The target is a DUF1456 family protein from Shewanellaceae, possibly a single domain of it.

Target sequence: MTNNDILRRLRFALNIHDSKMIRMFARVHREMEPELLLALMKKEDEEDYRPCDNRTLCQFLDALIIEKRGMKPGAGVPQPTNELNNNIILKKIRIALQYKEEDFIEMLALANFRLSKSELSALFRNPDQKNYRYCGDQVMRNFLKGLSIKLRGK

Starting binder sequence: MNAASLLTFQEFVKAADQFFDYLGELSDSKEELKGILSDEQLEAIFGELDRMTEDELFEAFVKKYLENR

All structures and binding outcomes described here are computed predictions, and none has been measured.

The first design mutates the binder's phenylalanine 20 to aspartate, in helix 1, where the ring packs against target Arg94 and Ile95. Due to this mutation, the predicted interaction is severely undermined. The model finds no reliable placement for the binder, probably because a short, charged side chain cannot cover the nonpolar surface under the ring. The starting design remains the template, the best so far and the base for further mutations.

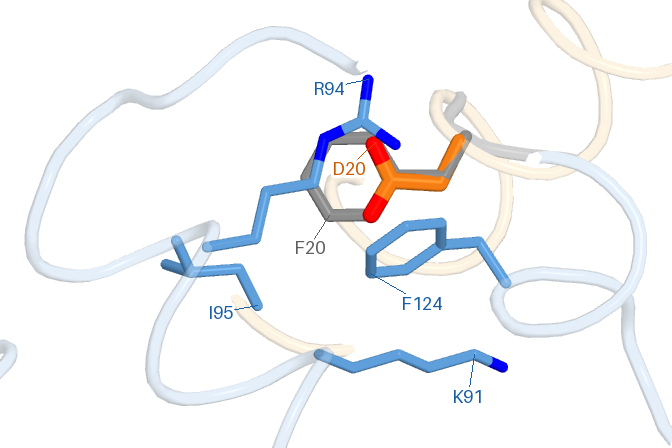
Phenylalanine 20 to aspartate, overlaid on the template's pose, with the old side chain gray, the new one orange and target Lys91, Arg94, Ile95 and Phe124 blue. Dashes in these pictures mark polar contacts in a single prediction; the discussion ignores those that don't recur across predictions.

One helical turn away, the binder's Ala16 rests on target Ile95. Mutating alanine 16 to leucine makes predicted binding weaker. The binding position becomes uncertain, suggesting that there is room here for a methyl group and little more.

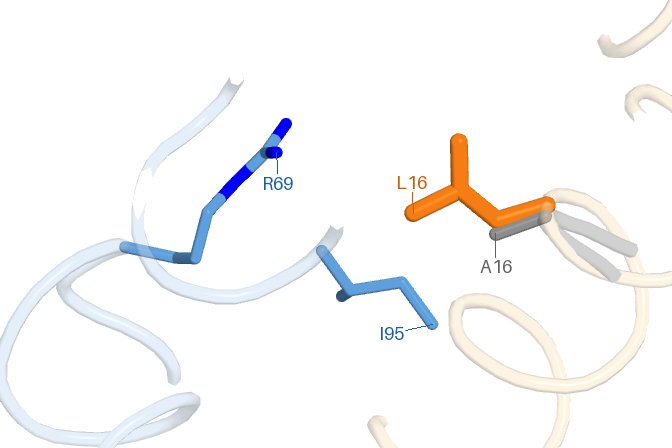
Alanine 16 to leucine, with target Arg69 and Ile95.

The next design combines alanine 16 to valine, against target Ile95, with glycine 24 to glutamate, where the binder's backbone hydrogen-bonds to target Arg125. There is reason to expect that the pair makes binding much weaker. No convincing complex emerges. Both mutations add bulk where helix 1 lies close to the target, so either could cause crowding.

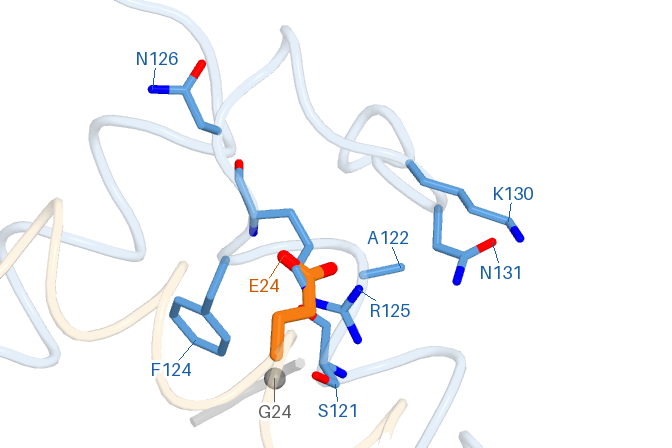
Glycine 24 to glutamate, overlaid on the template's pose, with target Phe124, Arg125, Asn126 and Asn131.

The binder's Gln10 grazes the target loop of Val77, Pro78 and Gln79. With glutamine 10 to asparagine, binding rises, according to the model. The shorter amide only brushes target Pro78, so the contacts do not explain the gain. This design becomes the template.

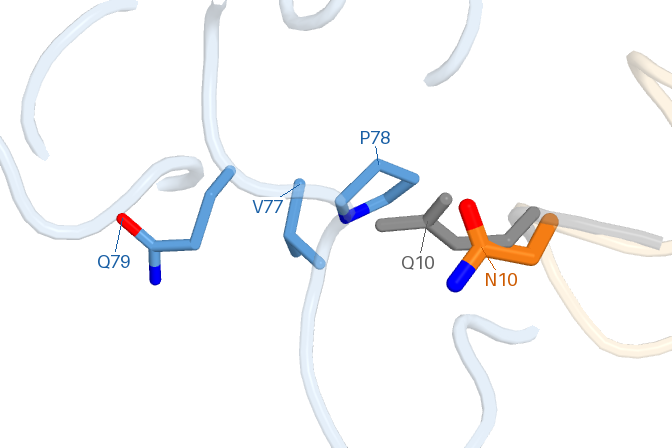
Glutamine 10 to asparagine, with target Val77, Pro78 and Gln79.

Phenylalanine 9 to tyrosine alters a binder ring that packs among target Asp62, Ile65, Ile66 and Pro78, and it comes with alanine 16 to threonine, over target Ile95. The variant shows far poorer predicted binding. It has no dependable docking position. Each mutation brings a hydroxyl to a largely nonpolar contact, and threonine also adds a branch, but this design cannot separate their effects.

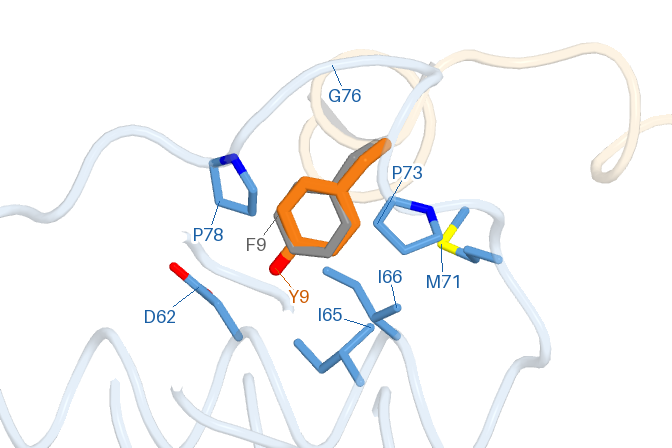
Phenylalanine 9 to tyrosine, with target Asp62, Ile65, Ile66, Met71 and Pro78.

Valine 13 to threonine changes a binder residue in light contact with target Ile65 and Ile95. Aspartate 28 to leucine accompanies it, replacing a salt bridge to target Arg125 and a hydrogen bond to Asn131. When both enter the template, modelled binding declines. Thr13 has no consistent contact and Leu28 only skims the aspartate's partners, although the binder's Glu25 gains a hydrogen bond to target Gln129. The lost polar bonds are a plausible cause, as is the more polar side chain at 13.

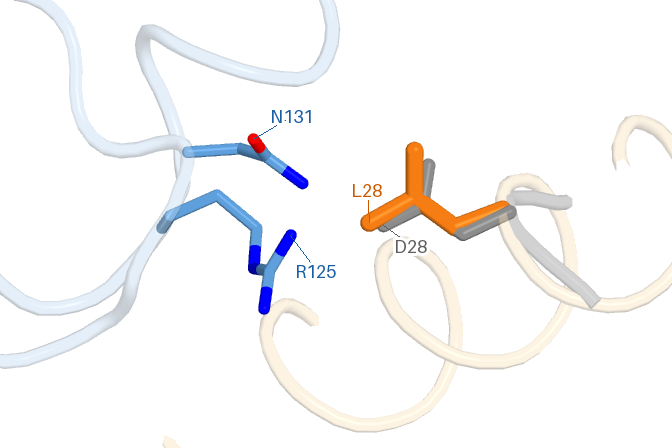
Aspartate 28 to leucine, with target Arg125 and Asn131.

Phenylalanine 9 to tyrosine now appears alone, in the pocket of target Asp62, Ile65, Ile66 and Pro78. Due to the added hydroxyl, the computed interaction is undermined. Tyr9 keeps the packing and even hydrogen-bonds to target Asp62, but that bond may not repay the cost of stripping water from both groups. The loss is smaller than with Thr16 present, which suggests that the threonine does harm of its own.

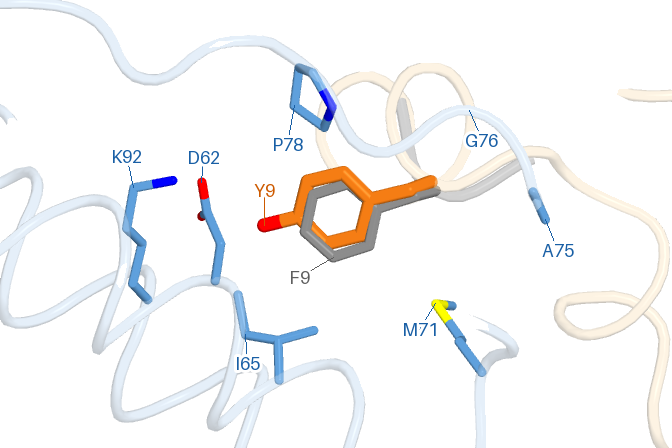
Phenylalanine 9 to tyrosine, with target Asp62, Ile65, Met71 and Pro78.

The binder's Asp17 packs on target Lys91 and forms a salt bridge with it, while its Asp28 bonds to target Arg125 and Asn131. Mutating aspartate 17 to arginine and aspartate 28 to glutamate makes predicted binding far weaker. The model cannot place the binder with confidence. Arginine may be repelled by the target's lysine, and the longer glutamate may overshoot its partners.

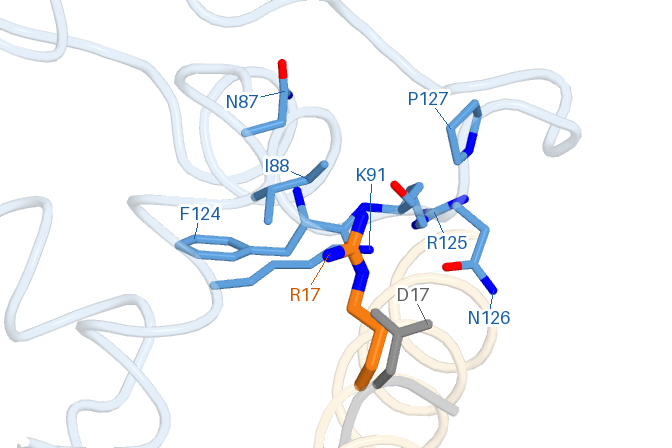
Aspartate 17 to arginine, overlaid on the template's pose, with target Lys91, Arg125 and Asn126.

Phenylalanine 9 to methionine, in the pocket around target Ile65 and Ile66, is paired with aspartate 17 to serine, at the salt bridge to target Lys91. There is reason to expect weaker binding from this combination. Met9 keeps the ring's partners and reaches target Met71, Ser17 hydrogen-bonds to target Lys91 and Asn126, and the binder's Phe20 picks up target Phe124. Despite these additions, a flexible chain may fill the pocket less well than a ring, or serine may cover too little of Lys91.

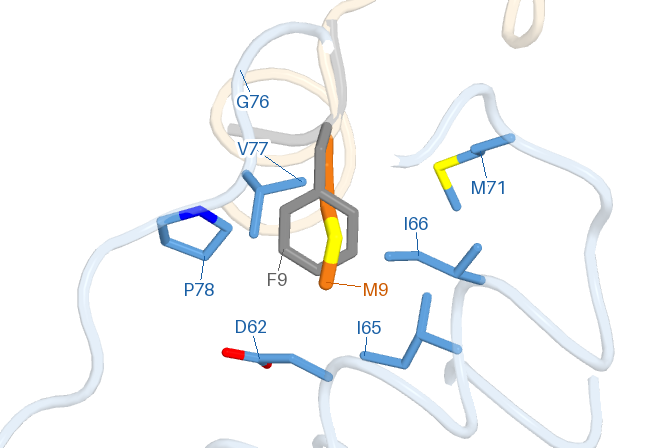
Phenylalanine 9 to methionine, with target Asp62, Ile65, Ile66, Met71 and Pro78.

The binder's Phe12 lies against target Arg69, Met71 and Ile95, and its Glu54, in helix 3, forms a salt bridge with target Arg94 and packs on Lys100. With phenylalanine 12 to tyrosine and glutamate 54 to arginine, binding drops sharply in the model. No well-defined complex forms. The charge reversal between basic target residues is one suspect, and a hydroxyl in nonpolar packing is another.

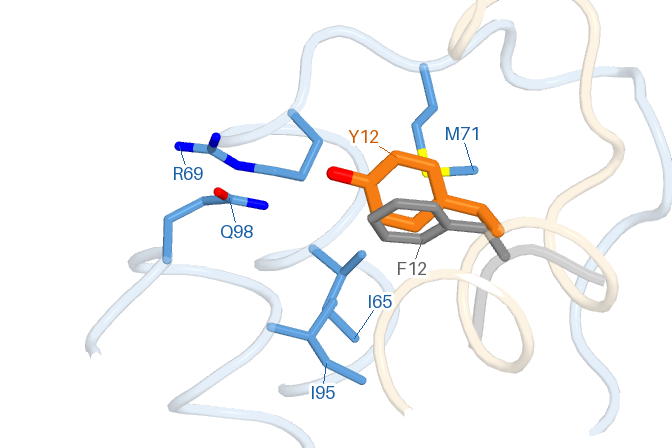
Phenylalanine 12 to tyrosine, with target Ile65, Arg69, Met71, Ile95 and Gln98.

Phenylalanine 9 to methionine returns, this time with asparagine 10 to phenylalanine. Both original residues meet target Pro78, Phe9 from within its pocket and Asn10 only lightly. This variant shows much poorer computed binding. Its placement is unresolved. Since the earlier Met9 design still docks, a bulky ring beside the target loop may be part of the trouble.

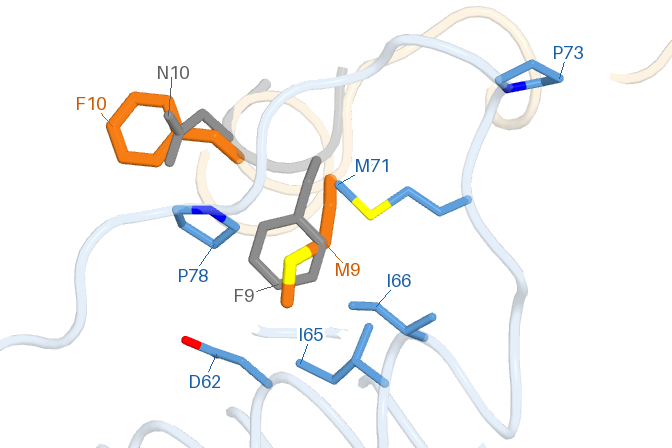
Phenylalanine 9 to methionine and asparagine 10 to phenylalanine, with target Ile65, Ile66, Met71 and Pro78.

Asparagine 10 to isoleucine, at the edge of target Pro78, comes with alanine 16 to glutamine, on target Ile95. When the template takes both, predicted binding declines. Ile10 packs on target Gly76 and Pro78, and Gln16 still meets Ile95, so lost contact is not the explanation. Every design that enlarges Ala16 fares worse, which points to crowding there without clearing Ile10.

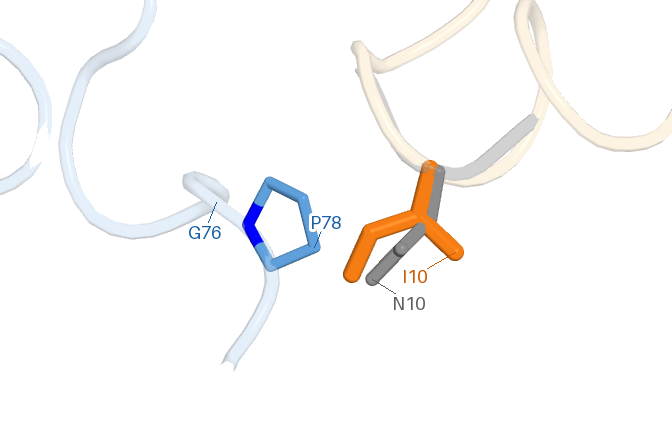
Asparagine 10 to isoleucine, with target Gly76 and Pro78.

Phenylalanine 20 to leucine keeps a hydrophobic side chain where the ring covers target Arg94 and Ile95. Due to this mutation, the modelled interaction is weakened. Leu20 packs on target Lys91 and Arg94 but misses Ile95, and the binder's Asp21 stops packing on target Asn126. Leucine costs less than aspartate did, so the site seems to need both nonpolar character and the ring's reach.

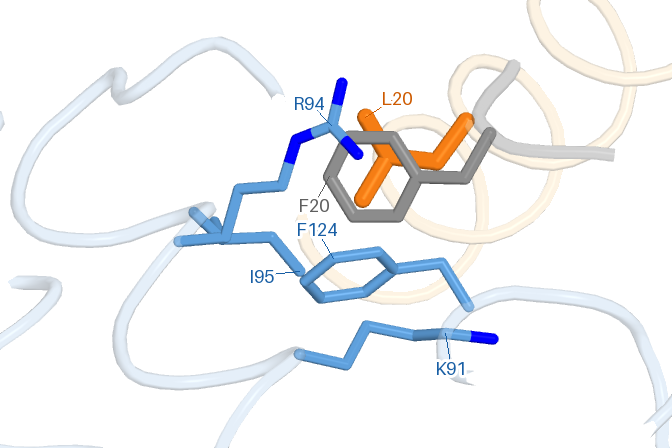
Phenylalanine 20 to leucine, with target Lys91, Arg94, Ile95 and Phe124.

Glutamate 54 to tryptophan replaces the helix 3 residue that pairs with target Arg94 and leans on Lys100. It makes predicted binding weaker. Trp54 spreads over target Arg69, Gln98, Tyr99 and Lys100. The backbones of binder Asp50 and Met52 gain hydrogen bonds to target Lys100, and binder Asp55 forms a salt bridge with target Arg69. The broader contact apparently fails to make up for losing the acid beside Arg94.

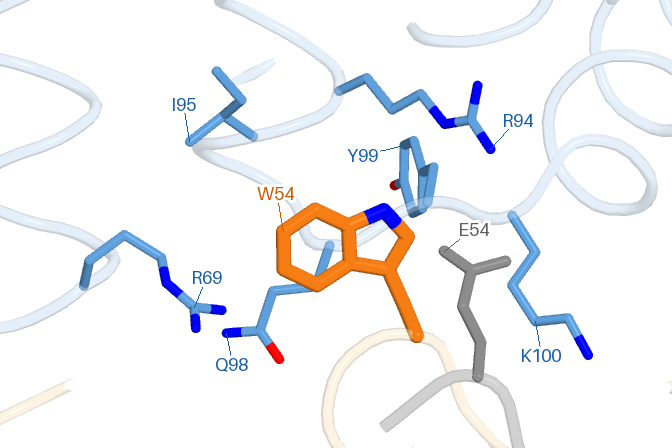
Glutamate 54 to tryptophan, with target Arg69, Arg94, Gln98, Tyr99 and Lys100.

Phenylalanine 9 to tryptophan enlarges the ring held by target Asp62, Ile65, Ile66 and Pro78. There is reason to expect that it makes binding weaker. Trp9 retains those neighbors and adds target Met71, so the contacts give no clear cause. Taken with the tyrosine and methionine designs, the result suggests a pocket best matched to phenylalanine's shape.

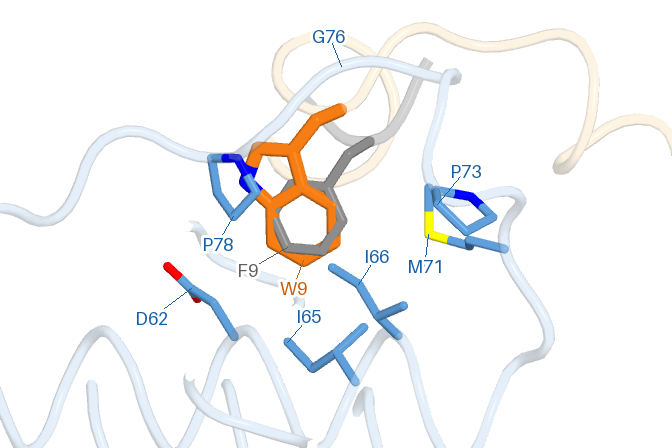
Phenylalanine 9 to tryptophan, with target Asp62, Ile65, Ile66, Met71 and Pro78.

Phenylalanine 20 to leucine, over target Arg94 and Ile95, is next combined with glutamate 25 to glutamine, which lightly touches target Arg125 and Gln129. Binding drops, according to the model. Leu20 again trades Ile95 for Lys91, and Gln25 grazes only Gln129. Leucine is unfavorable by itself, and the glutamine does not rescue it.

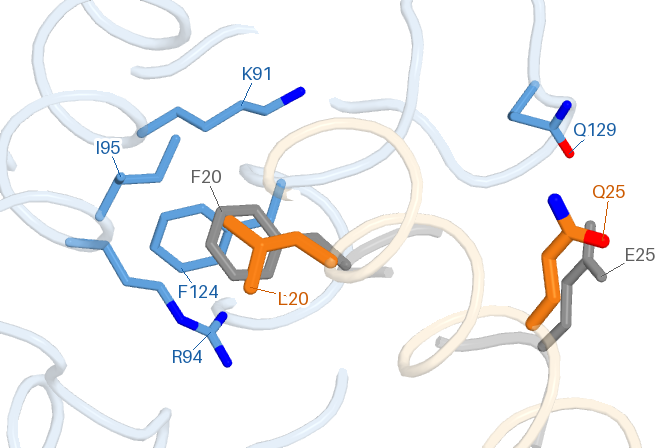
Phenylalanine 20 to leucine and glutamate 25 to glutamine, with target Lys91, Arg94, Ile95, Phe124 and Gln129.

Phenylalanine 9 to leucine and phenylalanine 12 to histidine change neighboring binder rings, the first around target Ile65 and Ile66, the second on target Arg69, Met71 and Ile95. The variant shows far poorer predicted binding. No trustworthy arrangement is found. Shrinking one side chain and making the other polar probably erodes a shared hydrophobic patch.

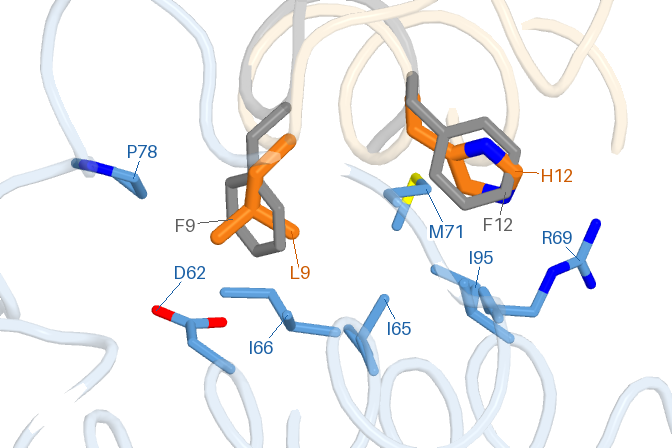
Phenylalanine 9 to leucine and phenylalanine 12 to histidine, with target Ile65, Ile66, Arg69, Met71, Pro78 and Ile95.

Asparagine 10 to proline, near target Pro78, is joined by phenylalanine 12 to tyrosine, against target Arg69, Met71 and Ile95. When these enter the template, computed binding declines steeply. The binder has no settled position. Proline lacks the backbone hydrogen that a helix uses and may distort helix 1, though Tyr12 could also contribute, since both designs carrying it fare very poorly.

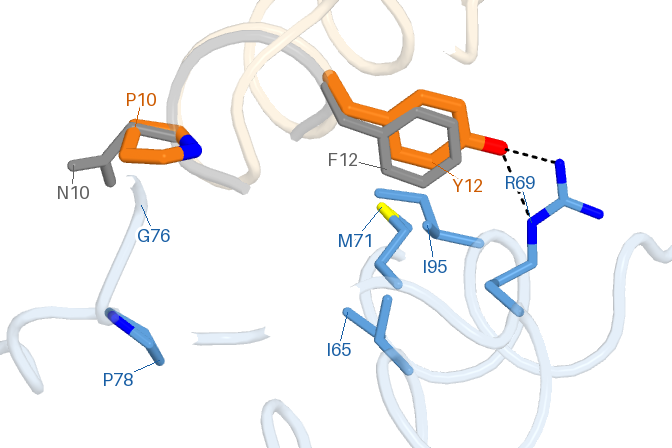
Asparagine 10 to proline and phenylalanine 12 to tyrosine, with target Arg69, Met71, Pro78 and Ile95.

Aspartate 17 to isoleucine replaces the acid paired with target Lys91, and serine 27 to leucine changes a helix 1 residue with no consistent target contact. Due to these mutations, the predicted interaction is greatly reinforced. Ile17 packs on Lys91 without a salt bridge, while Leu27 stays clear of the target. The binder's Asn10 gains a hydrogen bond to the backbone of target Gln79, and its Phe20 reaches target Phe124. Isoleucine may suit the lysine's hydrocarbon stem, and leucine may steady the helix, but neither is tested alone. Both are carried forward.

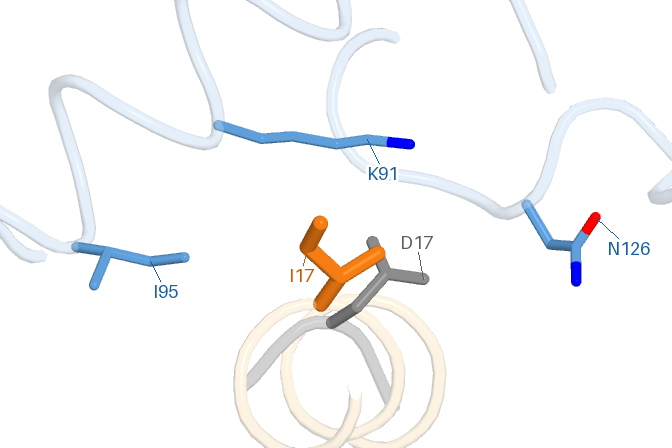
Aspartate 17 to isoleucine, with target Lys91, Ile95 and Asn126.

This design is the best overall, with a confidently modelled interface and much stronger predicted binding than the start. It carries glutamine 10 to asparagine, aspartate 17 to isoleucine and serine 27 to leucine.

Final binder sequence: MNAASLLTFNEFVKAAIQFFDYLGELLDSKEELKGILSDEQLEAIFGELDRMTEDELFEAFVKKYLENR

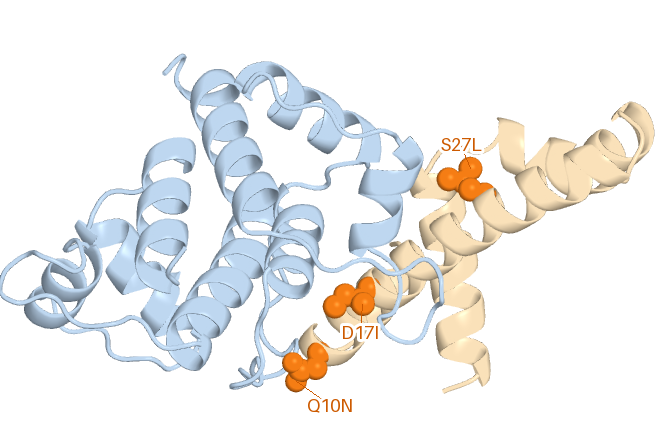
The final complex, with the target pale blue, the binder pale orange and the side chains that differ from the start as orange spheres.

The predictions favor a binder that lays a closely fitted, largely hydrophobic face of helix 1 on this target. They prefer phenylalanine at binder position 9, among target Ile65, Ile66, Met71 and Pro78, and at 20, across target Lys91, Arg94, Ile95 and Phe124. Paired mutations also support keeping Phe12 against target Met71 and Ile95. Between the binder's rings, position 16 does best as alanine. Asparagine suits position 10 beside the target loop, and isoleucine at 17, together with leucine at 27, outperforms the original salt bridge to target Lys91.

Around this core, the favored design keeps Gly24 and acidic side chains: Asp21 and Asp28 toward target Arg125, and Glu54 toward target Arg94. The predictions discourage bulk at binder position 16, polar replacements for the phenylalanines and, less certainly, arginine at 17 or 54 facing the target's basic residues. Extra contacts alone are a poor guide, since several designs gain them while their predicted binding falls.